The starting design is a nanobody modelled against a retrotransposon gag domain-containing protein from Austropuccinia psidii MF-1, possibly a single domain of it.

Target: MGQALLKEVPKPKEWPDFSGEGEYDHMEFIRGIEIIKDDFELPERLVTARFNTFFSRLAHRWYIKLRQAHGHQSWTWWKKQIINKWENDA

Starting nanobody: QVQLQESGGGTVQPGGSLKLSCSAAPEIASSIKTVGWFRQAPGQEREFVAGISPRLGTTYYADSVKGRFTISRDNAMNAVYLQMNSVKAEDTAVYYCAAVPKYVVYTRASQYDYWGQGTQVTVSS

A model of the two together, with the target as the first chain:
């Protein structure tokens, strides 16, 4: 039975979001995810499971393609993909 | 309508210290998550200074103030502070408290939803 108590998790509106379009900062997005992960002591799987709701527009289509191609991956892996994809947008 | 209120501004000598405070109106206090400090010198855009997350108090600082300024949070008093040490003439500005209902420390003023009226800090001999 070992159902762990649900930890307090921020509401969807309280997470950062990222579209990959217009005025954005992918490093701010990453920092926001890391703040939530650390502050609420969330396991990586809860963070990565919510990615579909964090990405919109261009970033969402990109996310879907990578998810289909590579399956479940760690936050560290996803962080590298985000940085690589938007590295020269500064 | 003032949603956030700063206090503690004033005149301080170079190398001195000053502590700013930010409090939220009761009706928004439970809604805000991340609090940041911005500053604006005459003729300049509002510049990010420091930000703090609500729970464990993860902080982020602009490079120009790292090591000199400290942001902190007192959840019991529902207040956020900016301790300014080793102040320089370039720190002269109106300081604004800002907040957002998200767990992310944004560095652009346009991303913050709630603002105070500002408090003047003047560094002079």
């Amino acid at each position: 039975m070992g159902q762990a108590l649900l930890k307090e998790v921020p509401k969807p509106k309280e997470w950062p979001d990222f579209s990959g379009e217009g005025e954005y900062d992918h490093m701010e997005f990453i920092r926001g995810i890391e703040i939530i992960k650390d502050d609420f002591e969330l396991p990586e799987r809860l963070v990565t499971a919510r990615f579909n709701t964090f990405f919109s527009r261009l970033a969402h289509r990109w996310y879907i393609k990578l998810r289909q191609a590579h399956g479940h991956q760690s936050w560290t892996w996803w962080k590298k993909q985000i940085i690589n994809k938007w590295e020269n947008d500064a | 309508q003032v949603q956030l209120q700063e206090s503690g501004g004033g005149t301080v000598q170079p190398g001195g210290s000053l502590k700013l405070s930010c409090s939220a109106a009761p009706e928004i206090a439970s809604s805000i998550k991340t609090v940041g400090w911005f500053r604006q010198a005459p003729g300049q855009e509002r510049e990010f200074v420091a930000g703090i997350s609500p729970r464990l108090g993860t902080t982020y600082y602009a490079d120009s103030v790292k090591g000199r300024f400290t942001i902190s949070r007192d959840n019991a008093m529902n207040a956020v502070y900016l301790q300014m040490n080793s102040v320089k003439a370039e720190d002269t500005a109106v300081y604004y408290c800002a907040a957002v209902p998200k767990y992310v420390v944004y560095t652009r003023a346009s991303q913050y939803d709630y603002w105070g009226q500002g408090t003047q800090v003047t560094v002079s001999s």

Numbering runs sequentially along each chain, not by an antibody scheme. The nanobody's CDR3 lies across the target from Pro10 and Glu14 to Glu23 and Glu28. CDR2 rests along the helix bearing the target's Arg31, Ile35, Asp39 and Phe40, while Lys33 in CDR1 pairs with the target's Glu14. Every structure here is a computer model, and every effect on binding is a prediction drawn from it. Substitutions are always in the nanobody, and each mutant is compared with the running best.

What does Q111E do in CDR3? It is expected to make little difference and is not kept. Gln111 only grazes the target's Glu28, and glutamate finds no lasting partner, so there seems little to lose.

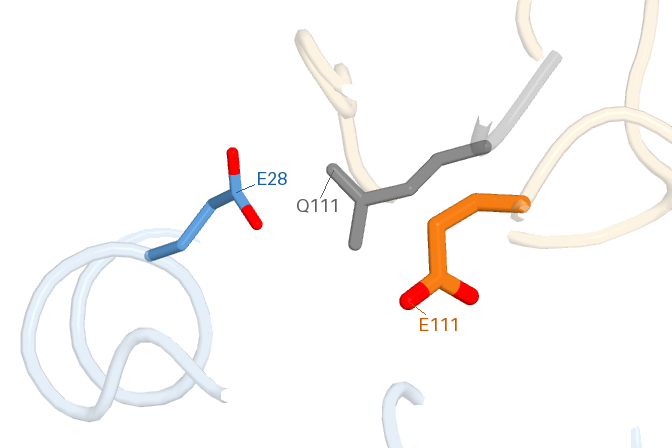
Q111E beside the target's Glu28, with the old side chain gray, the new one orange and target residues blue. Dashes in these pictures mark polar contacts in a single prediction; the text counts only contacts that most of the models share.

How does Y103I, also in CDR3, fare? Predicted binding is about level, so tyrosine stays. Isoleucine packs against the same target residues, Pro10, Glu14, Ile36 and Phe40, and keeps the backbone hydrogen bond with Glu14. This largely hydrophobic patch apparently does not require an aromatic ring. Nearby, the nanobody's Arg55 trades the target's Asp39 for Glu8 and Glu14.

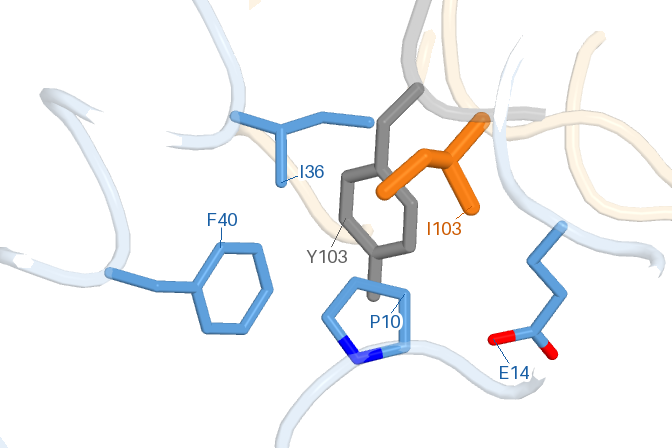
Y103I with the target's Pro10, Glu14, Ile36 and Phe40.

What about K102N next door? It is expected to hurt. Lys102 hydrogen-bonds to the backbone of the target's Lys13 and Trp15 and lies against Glu14, whereas the mutant cannot be placed reliably. Short, neutral asparagine probably lacks the reach or charge for the job.

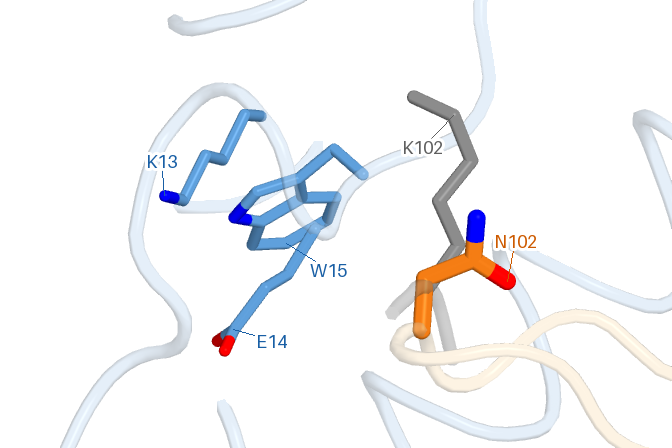
K102N with the target's Lys13, Glu14 and Trp15.

What follows from R55N in CDR2? This substitution is expected to hurt. Arg55 packs against the target's Asp39 and Phe40 and hydrogen-bonds to the Asp39 backbone. With asparagine the binding mode becomes uncertain, suggesting that a long, positive side chain suits this acidic neighbourhood.

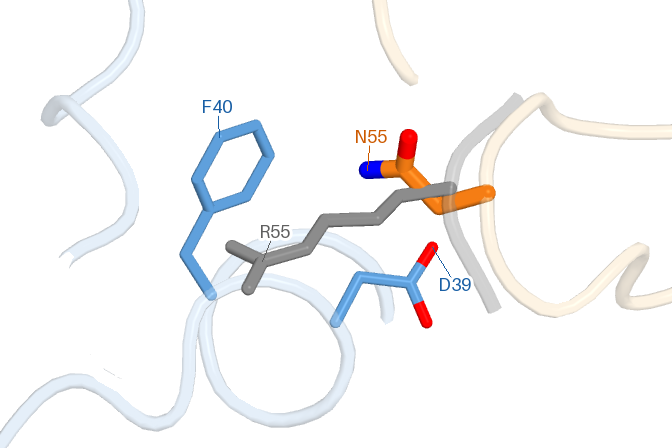
R55N with the target's Asp39 and Phe40.

How does K102E compare? Reversing the charge is expected to hurt, and no dependable complex emerges. Glutamate cannot donate lysine's hydrogen bonds to the target backbone, and it would bring a negative charge close to the target's Glu14.

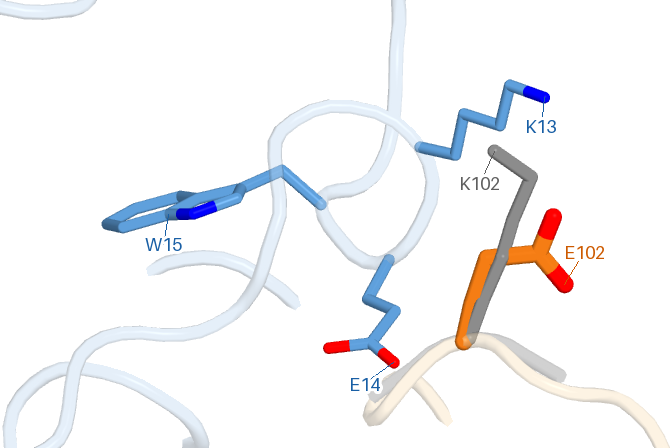
K102E, laid onto the earlier design's pose, with the target's Lys13, Glu14 and Trp15.

What does S53L do in CDR2? It is expected to help, and the mutant becomes the running best. Leucine, like serine, only brushes the target's Ile35, so its own contacts do not explain the gain. The effect may be indirect: the nanobody's Leu56 now packs against the target's Phe40, while Arg55 lets go of Asp39.

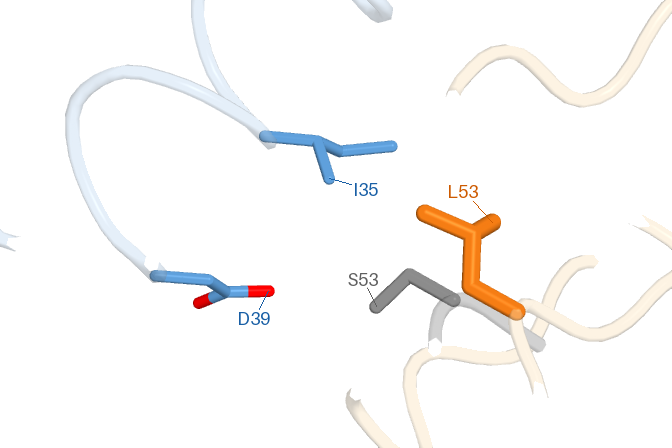
S53L with the target's Ile35 and Asp39.

What happens with Y103G? It is expected to hurt badly. Tyr103 covers the target's Pro10, Ile36 and Phe40, and with glycine there is no trustworthy pose. Since isoleucine is tolerated, hydrophobic bulk is probably what matters, though glycine may also loosen the backbone that bonds to the target's Glu14.

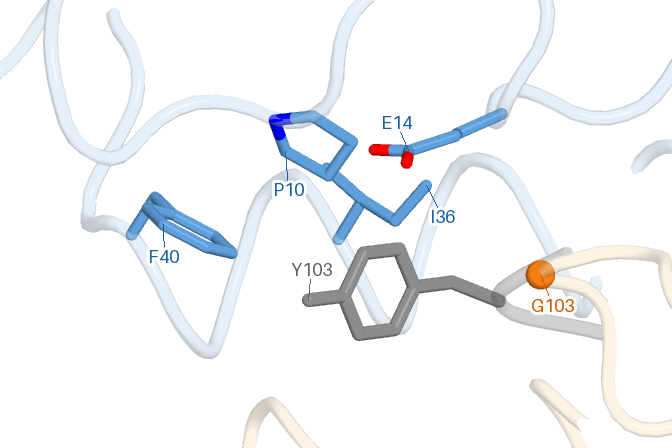
Y103G with the target's Pro10, Glu14, Ile36 and Phe40.

Where does K33L in CDR1 leave the design? Binding is expected to stay much the same, and lysine is retained. Leucine gives up the salt bridge to the target's Glu14 but still packs against that residue, so the charge looks dispensable. The nanobody's Arg55 also slips off the target's Phe40.

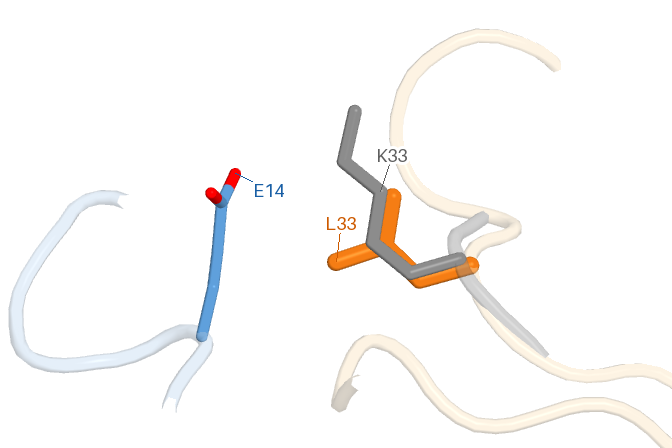
K33L with the target's Glu14.

And K33A? Alanine is expected to hurt, and the model loses confidence in how the nanobody sits. Lysine and leucine both reach the target's Glu14, which a lone methyl group probably cannot. Together these mutants suggest that size counts for more than charge here.

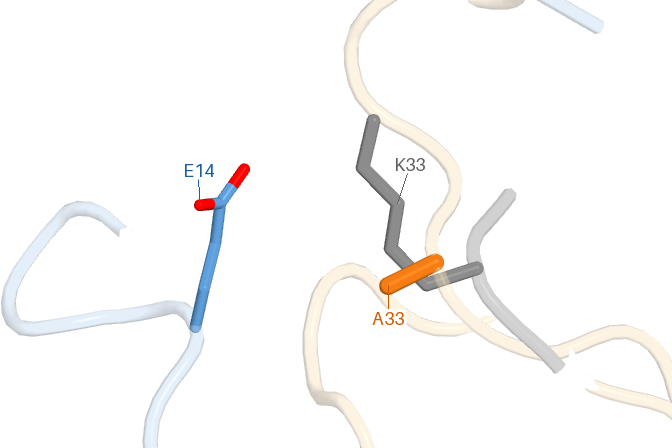
K33A with the target's Glu14.

What comes of P101T in CDR3? No real change is expected, so proline remains. Both residues merely skim the target's Lys13 and Glu14. The neighbouring Lys102 loses a salt bridge that it makes with the target's Asp17 in the running best, at no evident cost.

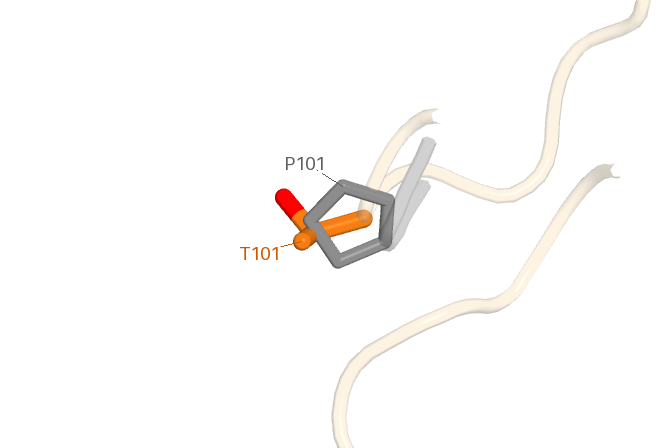
P101T, with no target residue close enough to be drawn.

How does K102N fare now that Leu53 is present? It is expected to hurt severely, again leaving no reliable pose. In this background, lysine has the Asp17 salt bridge as well as its hold on the target's Lys13, Glu14 and Trp15. Both replacements tried here point to a need for a long, positively charged hydrogen-bond donor.

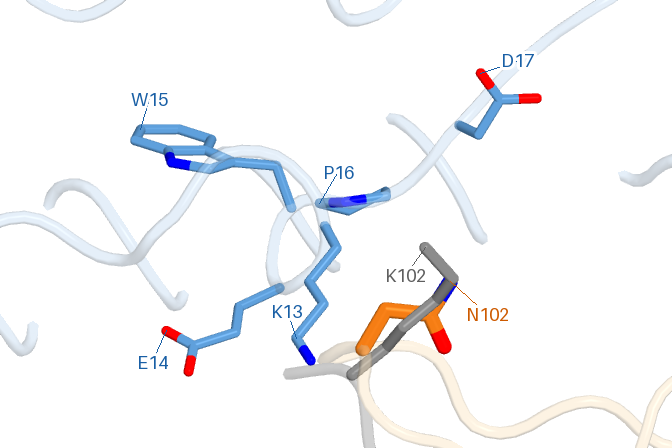
K102N with the target's Lys13, Glu14, Trp15, Pro16 and Asp17.

What does V104G do in the middle of CDR3? It is expected to help greatly and joins Leu53 in the running best. Val104 packs against the target's Pro16 and Gly32, which glycine hardly reaches, but the nanobody's Val105 now settles against the target's Glu28. Removing a branched side chain may relieve crowding or let the loop bend into a better fit.

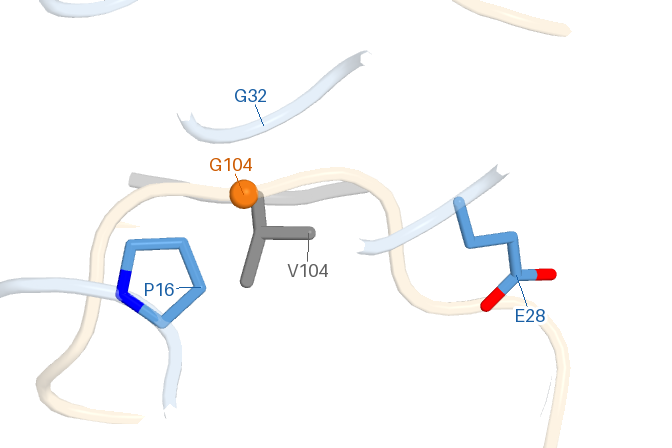
V104G with the target's Pro16, Glu28 and Gly32.

What about S110T, later in that loop? The expected effect is neutral, and serine stays. Threonine hydrogen-bonds to the target's Glu23, which serine only approaches. Such a bond may add little because water competes for both partners.

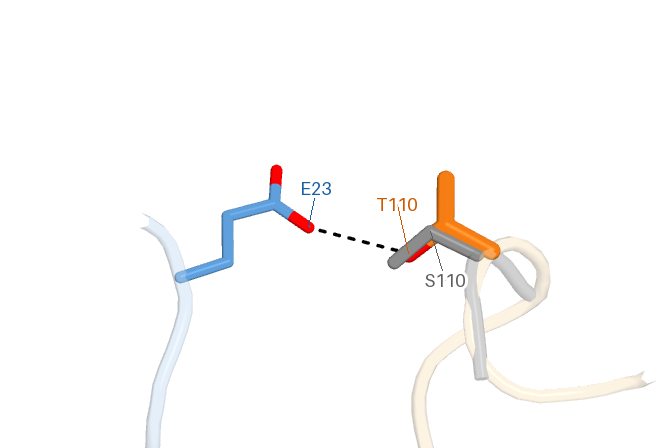
S110T with the target's Glu23.

How does V105L turn out? It is expected to hurt. Val105 packs against the target's Glu28 and Arg31, while leucine contacts Arg31 and Ile35 instead. The nanobody's Thr58 loses its packing with Ile35, and Thr107 loses a hydrogen bond to Glu28. The longer side chain appears to disturb its neighbours.

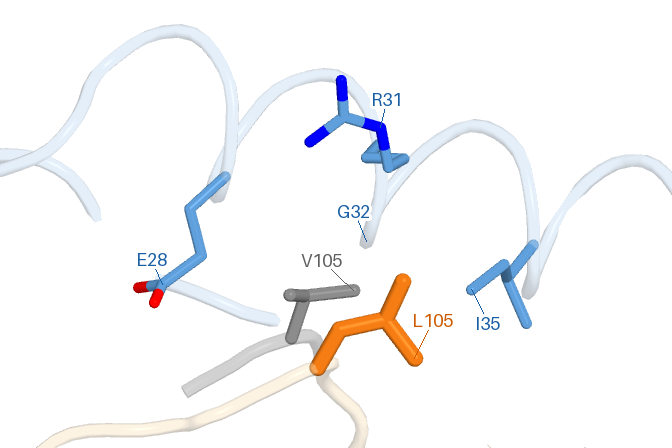
V105L with the target's Glu28, Arg31, Gly32 and Ile35.

What does Q111L bring? It is expected to help and is carried forward. Where glutamine only grazes the target's Glu28, leucine packs against Tyr24 in a target loop. The nanobody's Tyr106 and the backbone of Val105 also engage Tyr24, and Lys102 gains packing with the target's Trp15. Lys102 loses its Asp17 salt bridge and Arg108 its packing with Glu23 and Tyr24, but the new hydrophobic cluster seems to outweigh that.

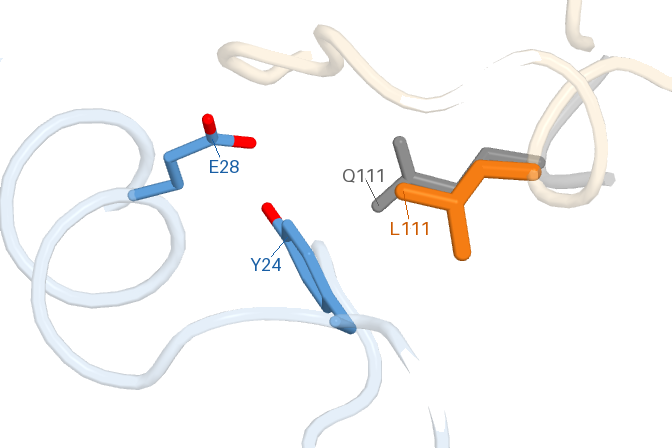
Q111L with the target's Tyr24 and Glu28.

And L111Y at the same position? Tyrosine is expected to hurt, so leucine stays. It still packs against the target's Tyr24 and adds a hydrogen bond to that residue's backbone. The nanobody's Arg108 regains packing with the target's Glu23, while Lys102 loses it with Trp15. The contacts do not clearly explain the decline, although the larger ring may shift the loop.

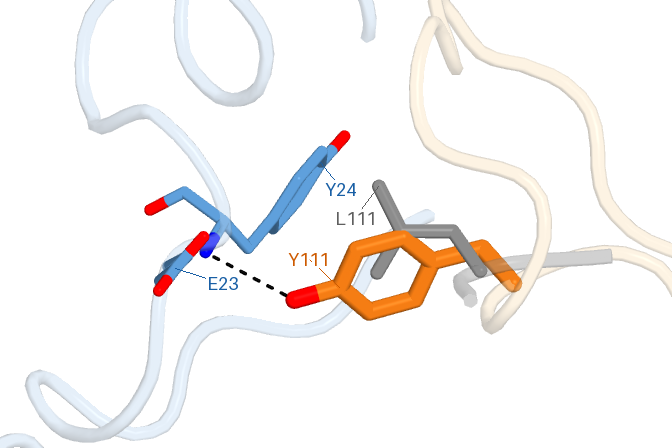
L111Y with the target's Glu23 and Tyr24.

The best design overall carries S53L, V104G and Q111L. Its interface is modelled confidently, and it is predicted to bind far better than the start.

Final nanobody: QVQLQESGGGTVQPGGSLKLSCSAAPEIASSIKTVGWFRQAPGQEREFVAGILPRLGTTYYADSVKGRFTISRDNAMNAVYLQMNSVKAEDTAVYYCAAVPKYGVYTRASLYDYWGQGTQVTVSS

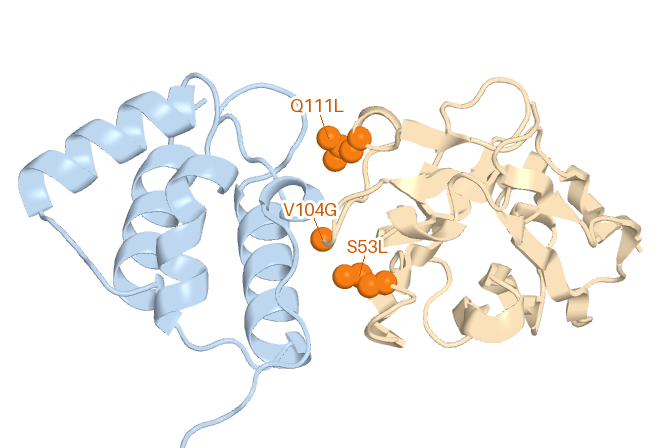
The whole final complex, with the target pale blue, the nanobody pale orange and the side chains that differ from the start as orange spheres.

Against this target, the predictions favor an interface carried mainly by CDR3. The nanobody needs lysine at 102 to hydrogen-bond to the target backbone around Lys13, and a substantial hydrophobic residue at 103, tyrosine or isoleucine, over the target's Pro10, Ile36 and Phe40. Glycine suits 104, compact valine suits 105 beside the target's Glu28 and Arg31, and leucine suits 111 against Tyr24. Thr107, never varied, hydrogen-bonds to the target's Glu28.

Outside CDR3, the predictions favor a side chain at 33 long enough to reach the target's Glu14, leucine at 53, and arginine at 55, which ends up paired with the target's Glu8. They argue against asparagine at 55 or 102, glutamate at 102, cutting back 33 to alanine or 103 to glycine, and enlarging 105 to leucine or 111 to tyrosine. An extra hydrogen bond is no guarantee of a predicted gain, so judge each substitution by what happens to its neighbours too.